# Fitting a minibinder to a ChsH2 OB-fold domain

A phenylalanine on one of the target's strands offers a broad, greasy ring to the binder's sheet, with loops rich in proline and leucine nearby. The target is a ChsH2 C-terminal OB-fold domain-containing protein from Burkholderiales, and the binder has 66 residues.

Target sequence: MTTPAPGLWSSDTPATLQASRHRDTGARHFPALPAHSPLAAQYDTVPVRGAGTVYSFTVIHPAPKTGLPPYALGYVDLDGPLRVFGRLEGKERPAIGDRYAPVADATFGYVFQAEQD

Starting binder: GRIKITKKAIEKYLKEKGYKALYININPASEDGKQYLAQAMVLDKNDDLYFLTLILDSEDFELEDD

The two are predicted to dock like this:
Amino acid sequence: MTTPAPGLWSSDTPATLQASRHRDTGARHFPALPAHSPLAAQYDTVPVRGAGTVYSFTVIHPAPKTGLPPYALGYVDLDGPLRVFGRLEGKERPAIGDRYAPVADATFGYVFQAEQD
Amino acid sequence: GRIKITKKAIEKYLKEKGYKALYININPASEDGKQYLAQAMVLDKNDDLYFLTLILDSEDFELEDD
Repeated sequence: MTTPAPGLWSSDTPATLQASRHRDTGARHFPALPAHSPLAAQYDTVPVRGAGTVYSFTVIHPAPKTGLPPYALGYVDLDGPLRVFGRLEGKERPAIGDRYAPVADATFGYVFQAEQD
Repeated sequence: GRIKITKKAIEKYLKEKGYKALYININPASEDGKQYLAQAMVLDKNDDLYFLTLILDSEDFELEDD
């Protein structure tokens, strides 16, 4: 059994990306705080639900000698509200307004995978 | 092992920017190992709390074998 990267994902099946929610204000932040971190008592761990909307992105071009293709990094606005930065996968060209959902990734911890319209 | 950016290197970088890091999560952001994402919970000099996302170039940081 392969589990998603610890510290980012719940132990549930299926695993859910986890965030912090301030108990008094309701403000959400990524990632969830470990139980023993400073200030952890002020926050709840909450799941990230569903796809979000690309707010902004940039495309990184690795050095030509690597042979690697360009890849996108960007901010995704998720319910909560919650804005999370990460890799955008699944489309050749992401666009502002596109829908992306968090997916566990063995290399990157998490990526945002494009939803098909 | 693998070469990677250390938590201590990121803490030093944040301290130079005036932040005390309370928690740092680090993940690779590129297949060639040149980009990393760090999610950090930090305090500024006024003890105000911030959650920061950092895009880090491995060439700018001290690396260790994993």

All structures and binding effects here are computed, not measured. Each variant is compared with its parent, the best design so far.

## The loop between the first two strands

We begin with Pro28 to Glu and Gln35 to Arg. The proline grazes target Thr107 and Phe108, and the glutamine grazes target Tyr71. With both edits, the complex is predicted to be less stable. No reliable pose emerges, so the contacts cannot tell us which new charge is responsible.

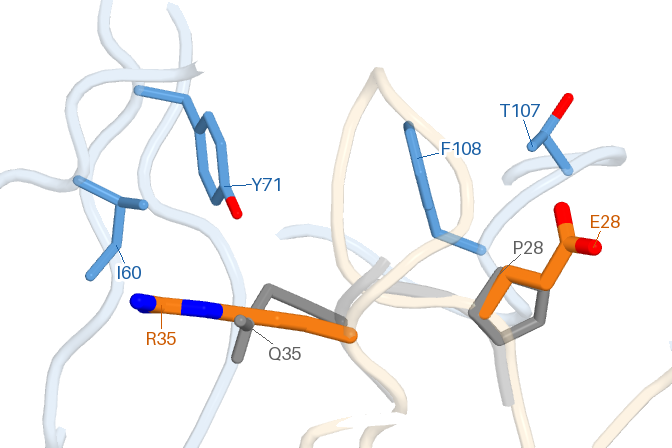
Pro28 to Glu and Gln35 to Arg, overlaid on the parent's pose, with old side chains gray, new ones orange, and target Ile60, Tyr71, Thr107 and Phe108 blue. Each close-up shows one of several predicted models, with close polar atoms joined by dashes; the description keeps to bonds found in a majority of the models.

Glu31 to Leu replaces a loop residue resting on target Leu68. This variant shows better predicted binding and becomes the parent. Leu31 keeps that contact and reaches target Phe108, although binder Asp32 eases away from Leu68. These nonpolar neighbors probably suit a hydrocarbon better than a carboxylate.

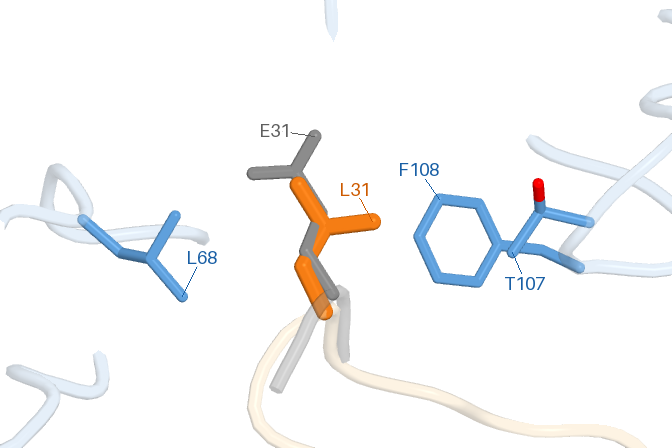
Glu31 to Leu, with target Leu68, Thr107 and Phe108.

Next door, Asp32 only brushes target Pro62, Thr66 and Leu68. As for Asp32 to Tyr, the binder is expected to end up binding far worse. It has no dependable pose. Such light contacts hardly explain this; perhaps the aspartate helps shape the binder's own loop.

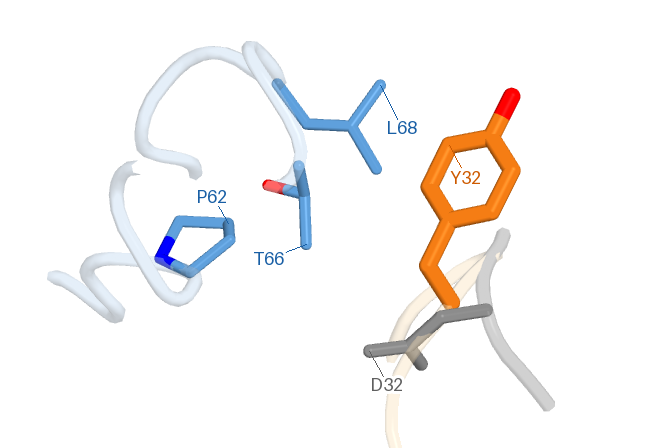
Asp32 to Tyr, with target Pro62, Thr66 and Leu68.

## The sheet and its flanks

Leu22 to Asp comes with Gln39 to His. The leucine skims target Pro38 and Leu39, while the glutamine lies against target Phe30 and Pro31 and hydrogen-bonds to Tyr110. In predicted binding, the pair improves on the parent and is carried forward. Asp22 hydrogen-bonds to target Ser37. His39 preserves the glutamine's contacts and also packs against Tyr110, as suits a flat, polar ring. Either edit could supply the gain.

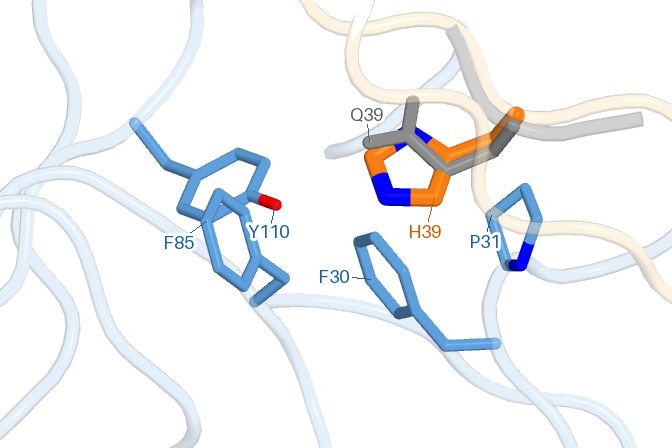
Gln39 to His, with target Phe30, Pro31, Phe85 and Tyr110.

Asp32 to Asn and His39 to Asn alter the lightly touching loop residue and the ring against target Phe30, Pro31 and Tyr110. The computed call is far worse, with no convincing pose. Asparagine may be too short at 39, but the lost charge at 32 could matter as much.

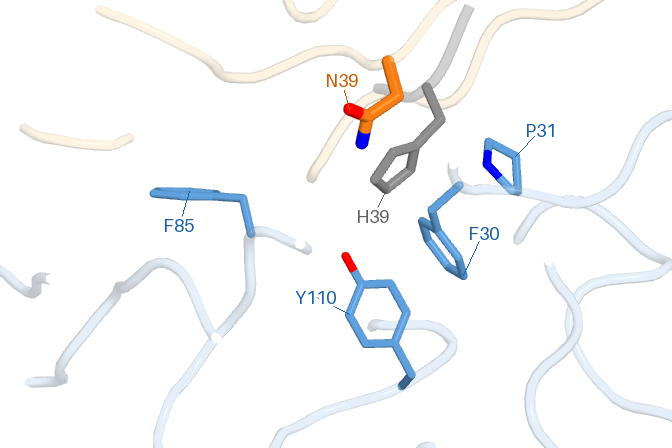
His39 to Asn, with target Phe30, Pro31, Phe85 and Tyr110.

Asp22 to Val changes the partner of target Ser37, and Ala29 to Ser changes a loop residue whose backbone hydrogen-bonds to target Arg87. Given both edits, the modelled complex is much less stable. Ser29 retains the backbone bond, but Val22 finds no lasting contact. Losing the Ser37 bond is a plausible cost, though the serine may contribute too.

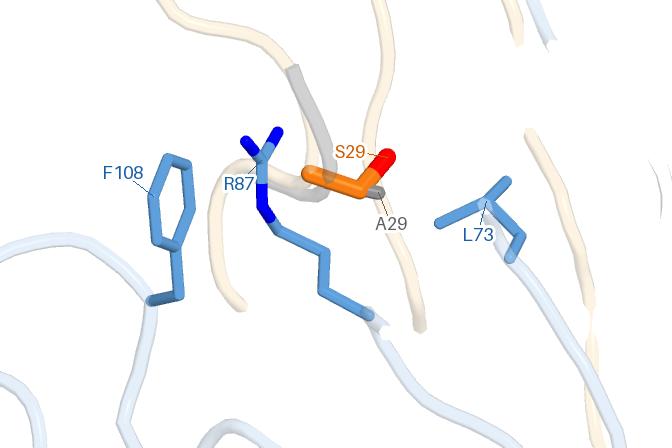
Ala29 to Ser, with target Leu73, Arg87 and Phe108.

Asp32 to Pro revisits the loop's glancing contacts, alongside Leu49 to Ile, where the third strand meets target Leu39 and Tyr43. The variant shows much poorer predicted binding, and its placement is uncertain. Proline could distort the loop, although this pair does not isolate it.

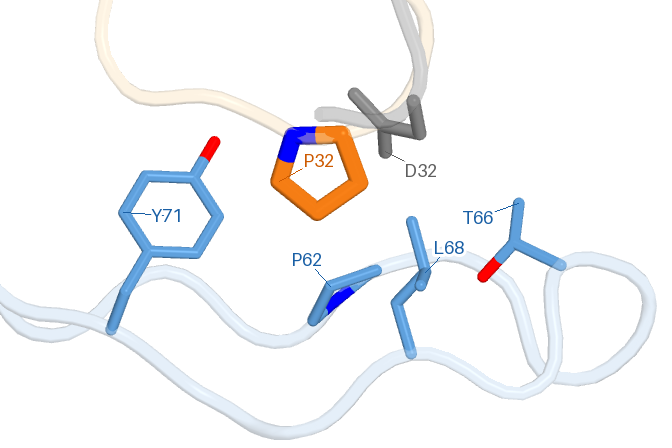
Asp32 to Pro, with target Pro62, Thr66, Leu68 and Tyr71.

Asp22 is bonded to target Ser37, and Asn27 leans on target Phe108. With Asp22 to Lys and Asn27 to Asp, the binder is predicted to bind far worse. There is no trustworthy pose to inspect. Reversing one charge could break the serine bond, and adding another beside an aromatic ring could be costly.

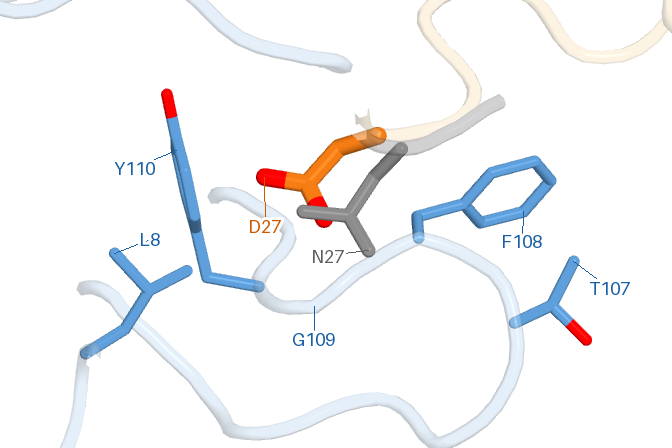
Asn27 to Asp, overlaid on the parent's pose, with target Leu8, Phe108 and Tyr110.

## The second and third strands

Leu37 to Ile and Met41 to Ile both fall on the second strand, where the leucine covers target Phe85 and the methionine meets target Pro31 and Leu33. In computed binding, this is a step up, and it becomes the parent. Both contacts persist, and Ile37 adds target Gly86. Binder Tyr23, Gln35 and Leu43 also settle against target Pro31, Ile60 and Leu39, respectively. Beta-branched side chains favor strands, so the pair may steady the whole face.

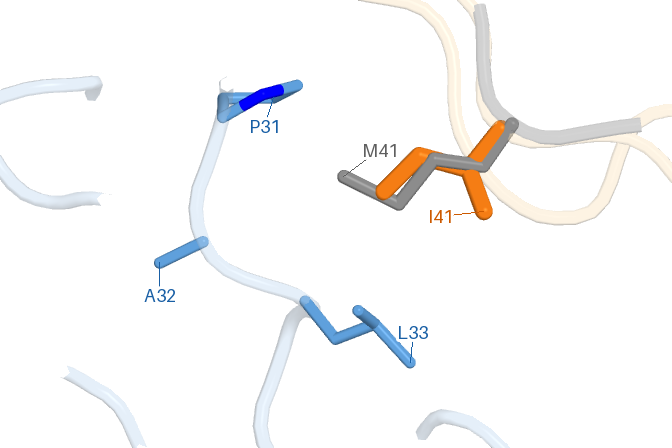
Met41 to Ile, with target Pro31, Ala32 and Leu33.

Gln35 to Leu changes the residue now against target Ile60, and Leu49 to Ile returns to target Leu39 and Tyr43. The predicted call is better, and both edits stay. Each keeps its partners, while binder Asp22 gains target Leu39, Asp32 regains target Leu68, and Phe51 loses touch with target Leu33. Leucine plausibly suits Ile60 better than an amide does, though the credit cannot be divided. Ile49 is evidently acceptable here, which points to Pro32 in the earlier pairing.

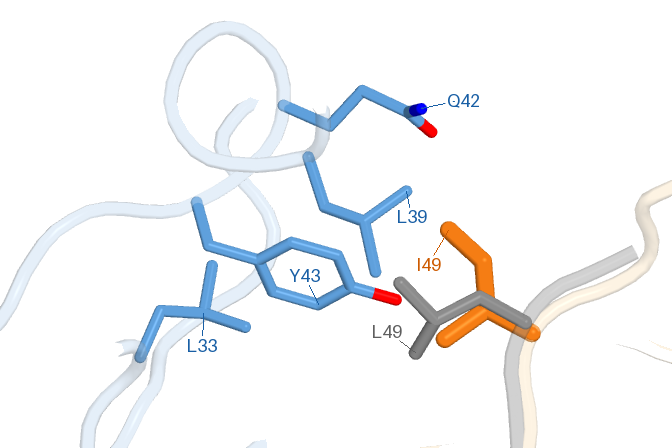
Leu49 to Ile, with target Leu33, Leu39, Gln42 and Tyr43.

Asn27 to Gln and Ile55 to Leu act on contacts with target Phe108 and Phe85, respectively. With both, the complex should be about as stable as before, by the prediction, and the parent stays. Gln27 adds a hydrogen bond to the Phe108 backbone and packs on target Tyr110; Leu55 adds target Leu73. These extra contacts bring no evident gain.

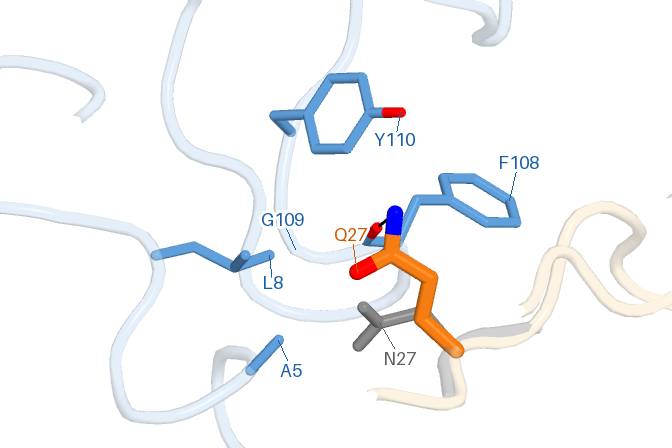
Asn27 to Gln, with target Leu8, Phe108, Gly109 and Tyr110.

## Around target Arg87 and His29

Ala29 to Tyr puts a ring on the residue whose backbone bonds to target Arg87. The variant shows far poorer computed binding. Yet Tyr29 keeps that bond, packs against target Leu73, Phe85, Gly86 and Arg87, and hydrogen-bonds to the backbone of the last two. The contacts don't explain the loss, though binder Asp22 slipping off target Leu39 hints that the bulk shifts the binder.

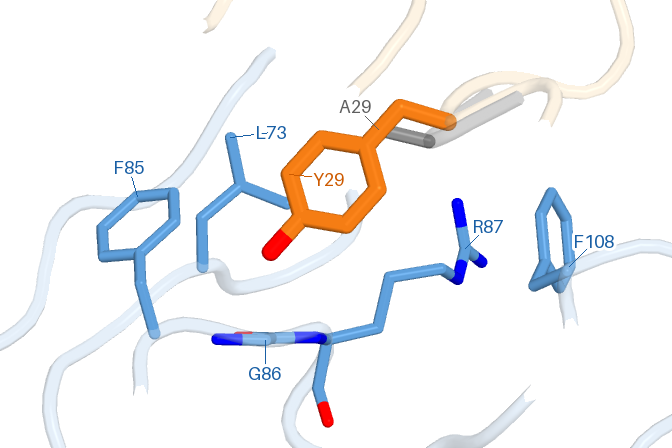
Ala29 to Tyr, with target Leu73, Phe85, Gly86 and Arg87.

Leu31 spans target Leu68 and Phe108, while Phe51 lies against target Ser20, His29 and Tyr43. After Leu31 to Val and Phe51 to Ser, the binder is expected to bind much worse. Val31 scarcely reaches its neighbors, Ser51 retains only His29, and binder His39 stops packing against target Tyr110. Both smaller side chains probably leave gaps.

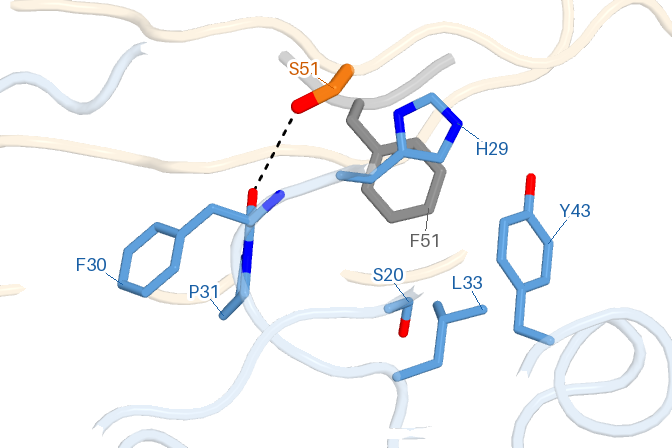
Phe51 to Ser, with target Ser20, His29 and Tyr43.

## The tail and the edges of the interface

Asp65 to Gln alters a tail residue with no persistent target contact. For predicted binding, it is neither a gain nor a loss. The glutamine also stays clear of the target, which presumably explains the indifference.

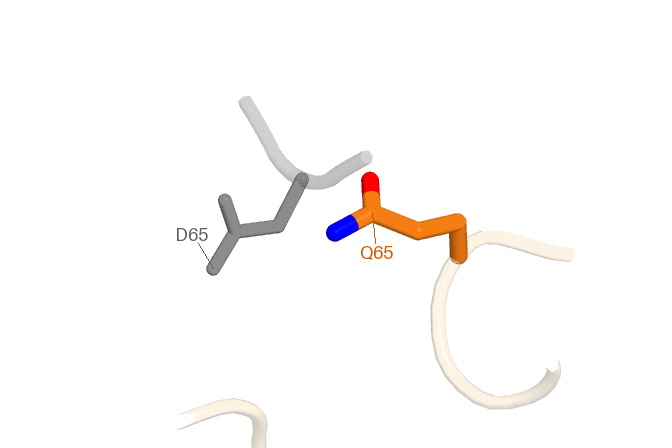
Asp65 to Gln, with the parent overlaid on the new pose and no target residue near enough to draw.

Asn27 to Gln now comes with Pro28 to Lys; the asparagine rests on target Phe108, and the proline grazes Thr107 and Phe108. The computed call is no real difference. Gln27 repeats its backbone bond and Tyr110 contact, and Lys28 lies against Phe108. Binder His39 loses its packing on Tyr110, so contacts may simply be traded.

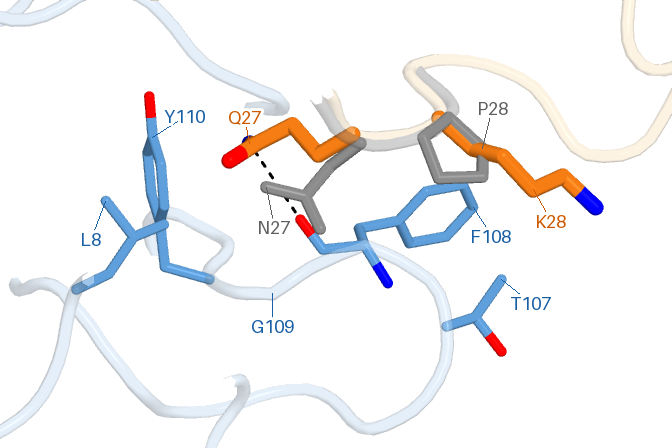
Asn27 to Gln and Pro28 to Lys, with target Leu8, Thr107, Phe108 and Tyr110.

Leu35 to Ala shortens the side chain on target Ile60, and Ile49 to Leu restores the original residue against target Leu39 and Tyr43. Assuming both edits, the modelled complex is less stable. Ala35 loses Ile60 and merely brushes target Tyr71, while Leu49 keeps its partners. The packing recently gained by binder Asp22 and Asp32 also goes. Lost cover on Ile60 is a likely cause, but is not isolated.

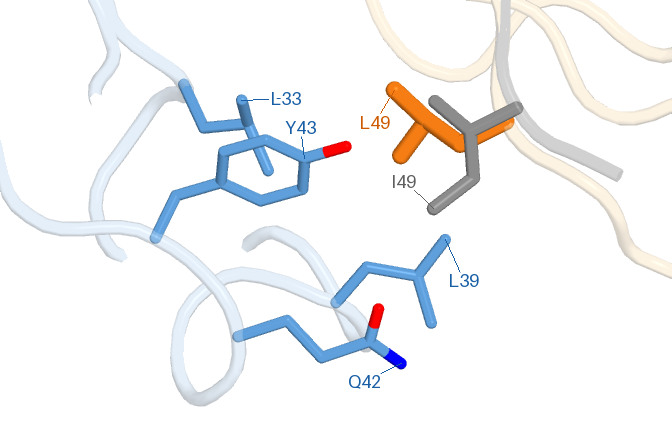
Ile49 to Leu, with target Leu33, Leu39, Gln42 and Tyr43.

Ala29 to Leu and Phe51 to His revisit the backbone link to target Arg87 and the ring against target Ser20, His29 and Tyr43. The variant shows poorer predicted binding. Leu29 keeps the link and adds target Leu73 and Phe85, but His51 holds only His29. Crowding at 29 and thinner packing at 51 would each fit the earlier variants.

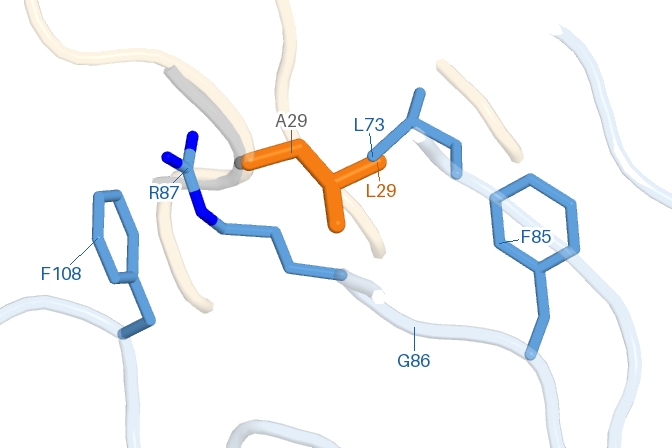
Ala29 to Leu, with target Leu73, Phe85, Gly86 and Arg87.

Pro28 to Lys, on its own, replaces the light touch on target Thr107 and Phe108. The binder is predicted to bind about as well as before. Lys28 packs against Phe108, apparently too peripheral a contact to matter.

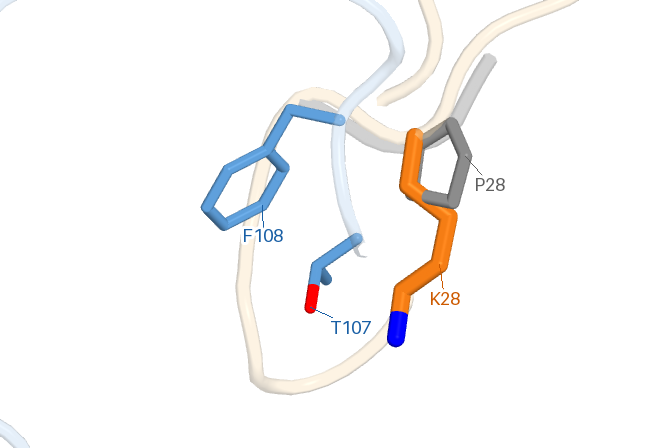
Pro28 to Lys, with target Thr107 and Phe108.

## What this target wants

The best design carries Asp22, Leu31, Leu35, Ile37, His39, Ile41 and Ile49. It is predicted to bind far better than the start, with a confidently modelled interface.

Final binder: GRIKITKKAIEKYLKEKGYKADYININPASLDGKLYIAHAIVLDKNDDIYFLTLILDSEDFELEDD

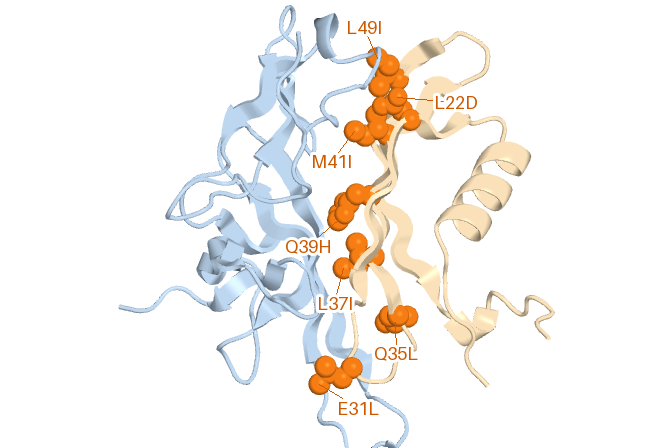
The final complex, with the target pale blue, the binder pale orange, and side chains changed from the start as orange spheres.

The predictions favor a largely nonpolar sheet: binder Ile37 and Ile55 over target Phe85, Ile41 against target Pro31 and Leu33, Leu35 against target Ile60, and Ile49 with a full-sized Phe51 against target Tyr43. In the loop they favor Leu31, bridging target Leu68 and Phe108, the only gain traced to a single edit. They also favor polar partners at particular spots, Asp22 for target Ser37 and His39 for target Tyr110.

Keep binder Ala29, with its backbone bond to target Arg87, and keep Asp32: every variant replacing either is predicted to bind worse, though only the tyrosines are tested alone. Gln27, Lys28, Leu55 and Gln65 appear tolerated without benefit. On the evidence of paired edits, avoid acids beside target Phe108 and smaller side chains at binder positions 31, 35, 39 and 51.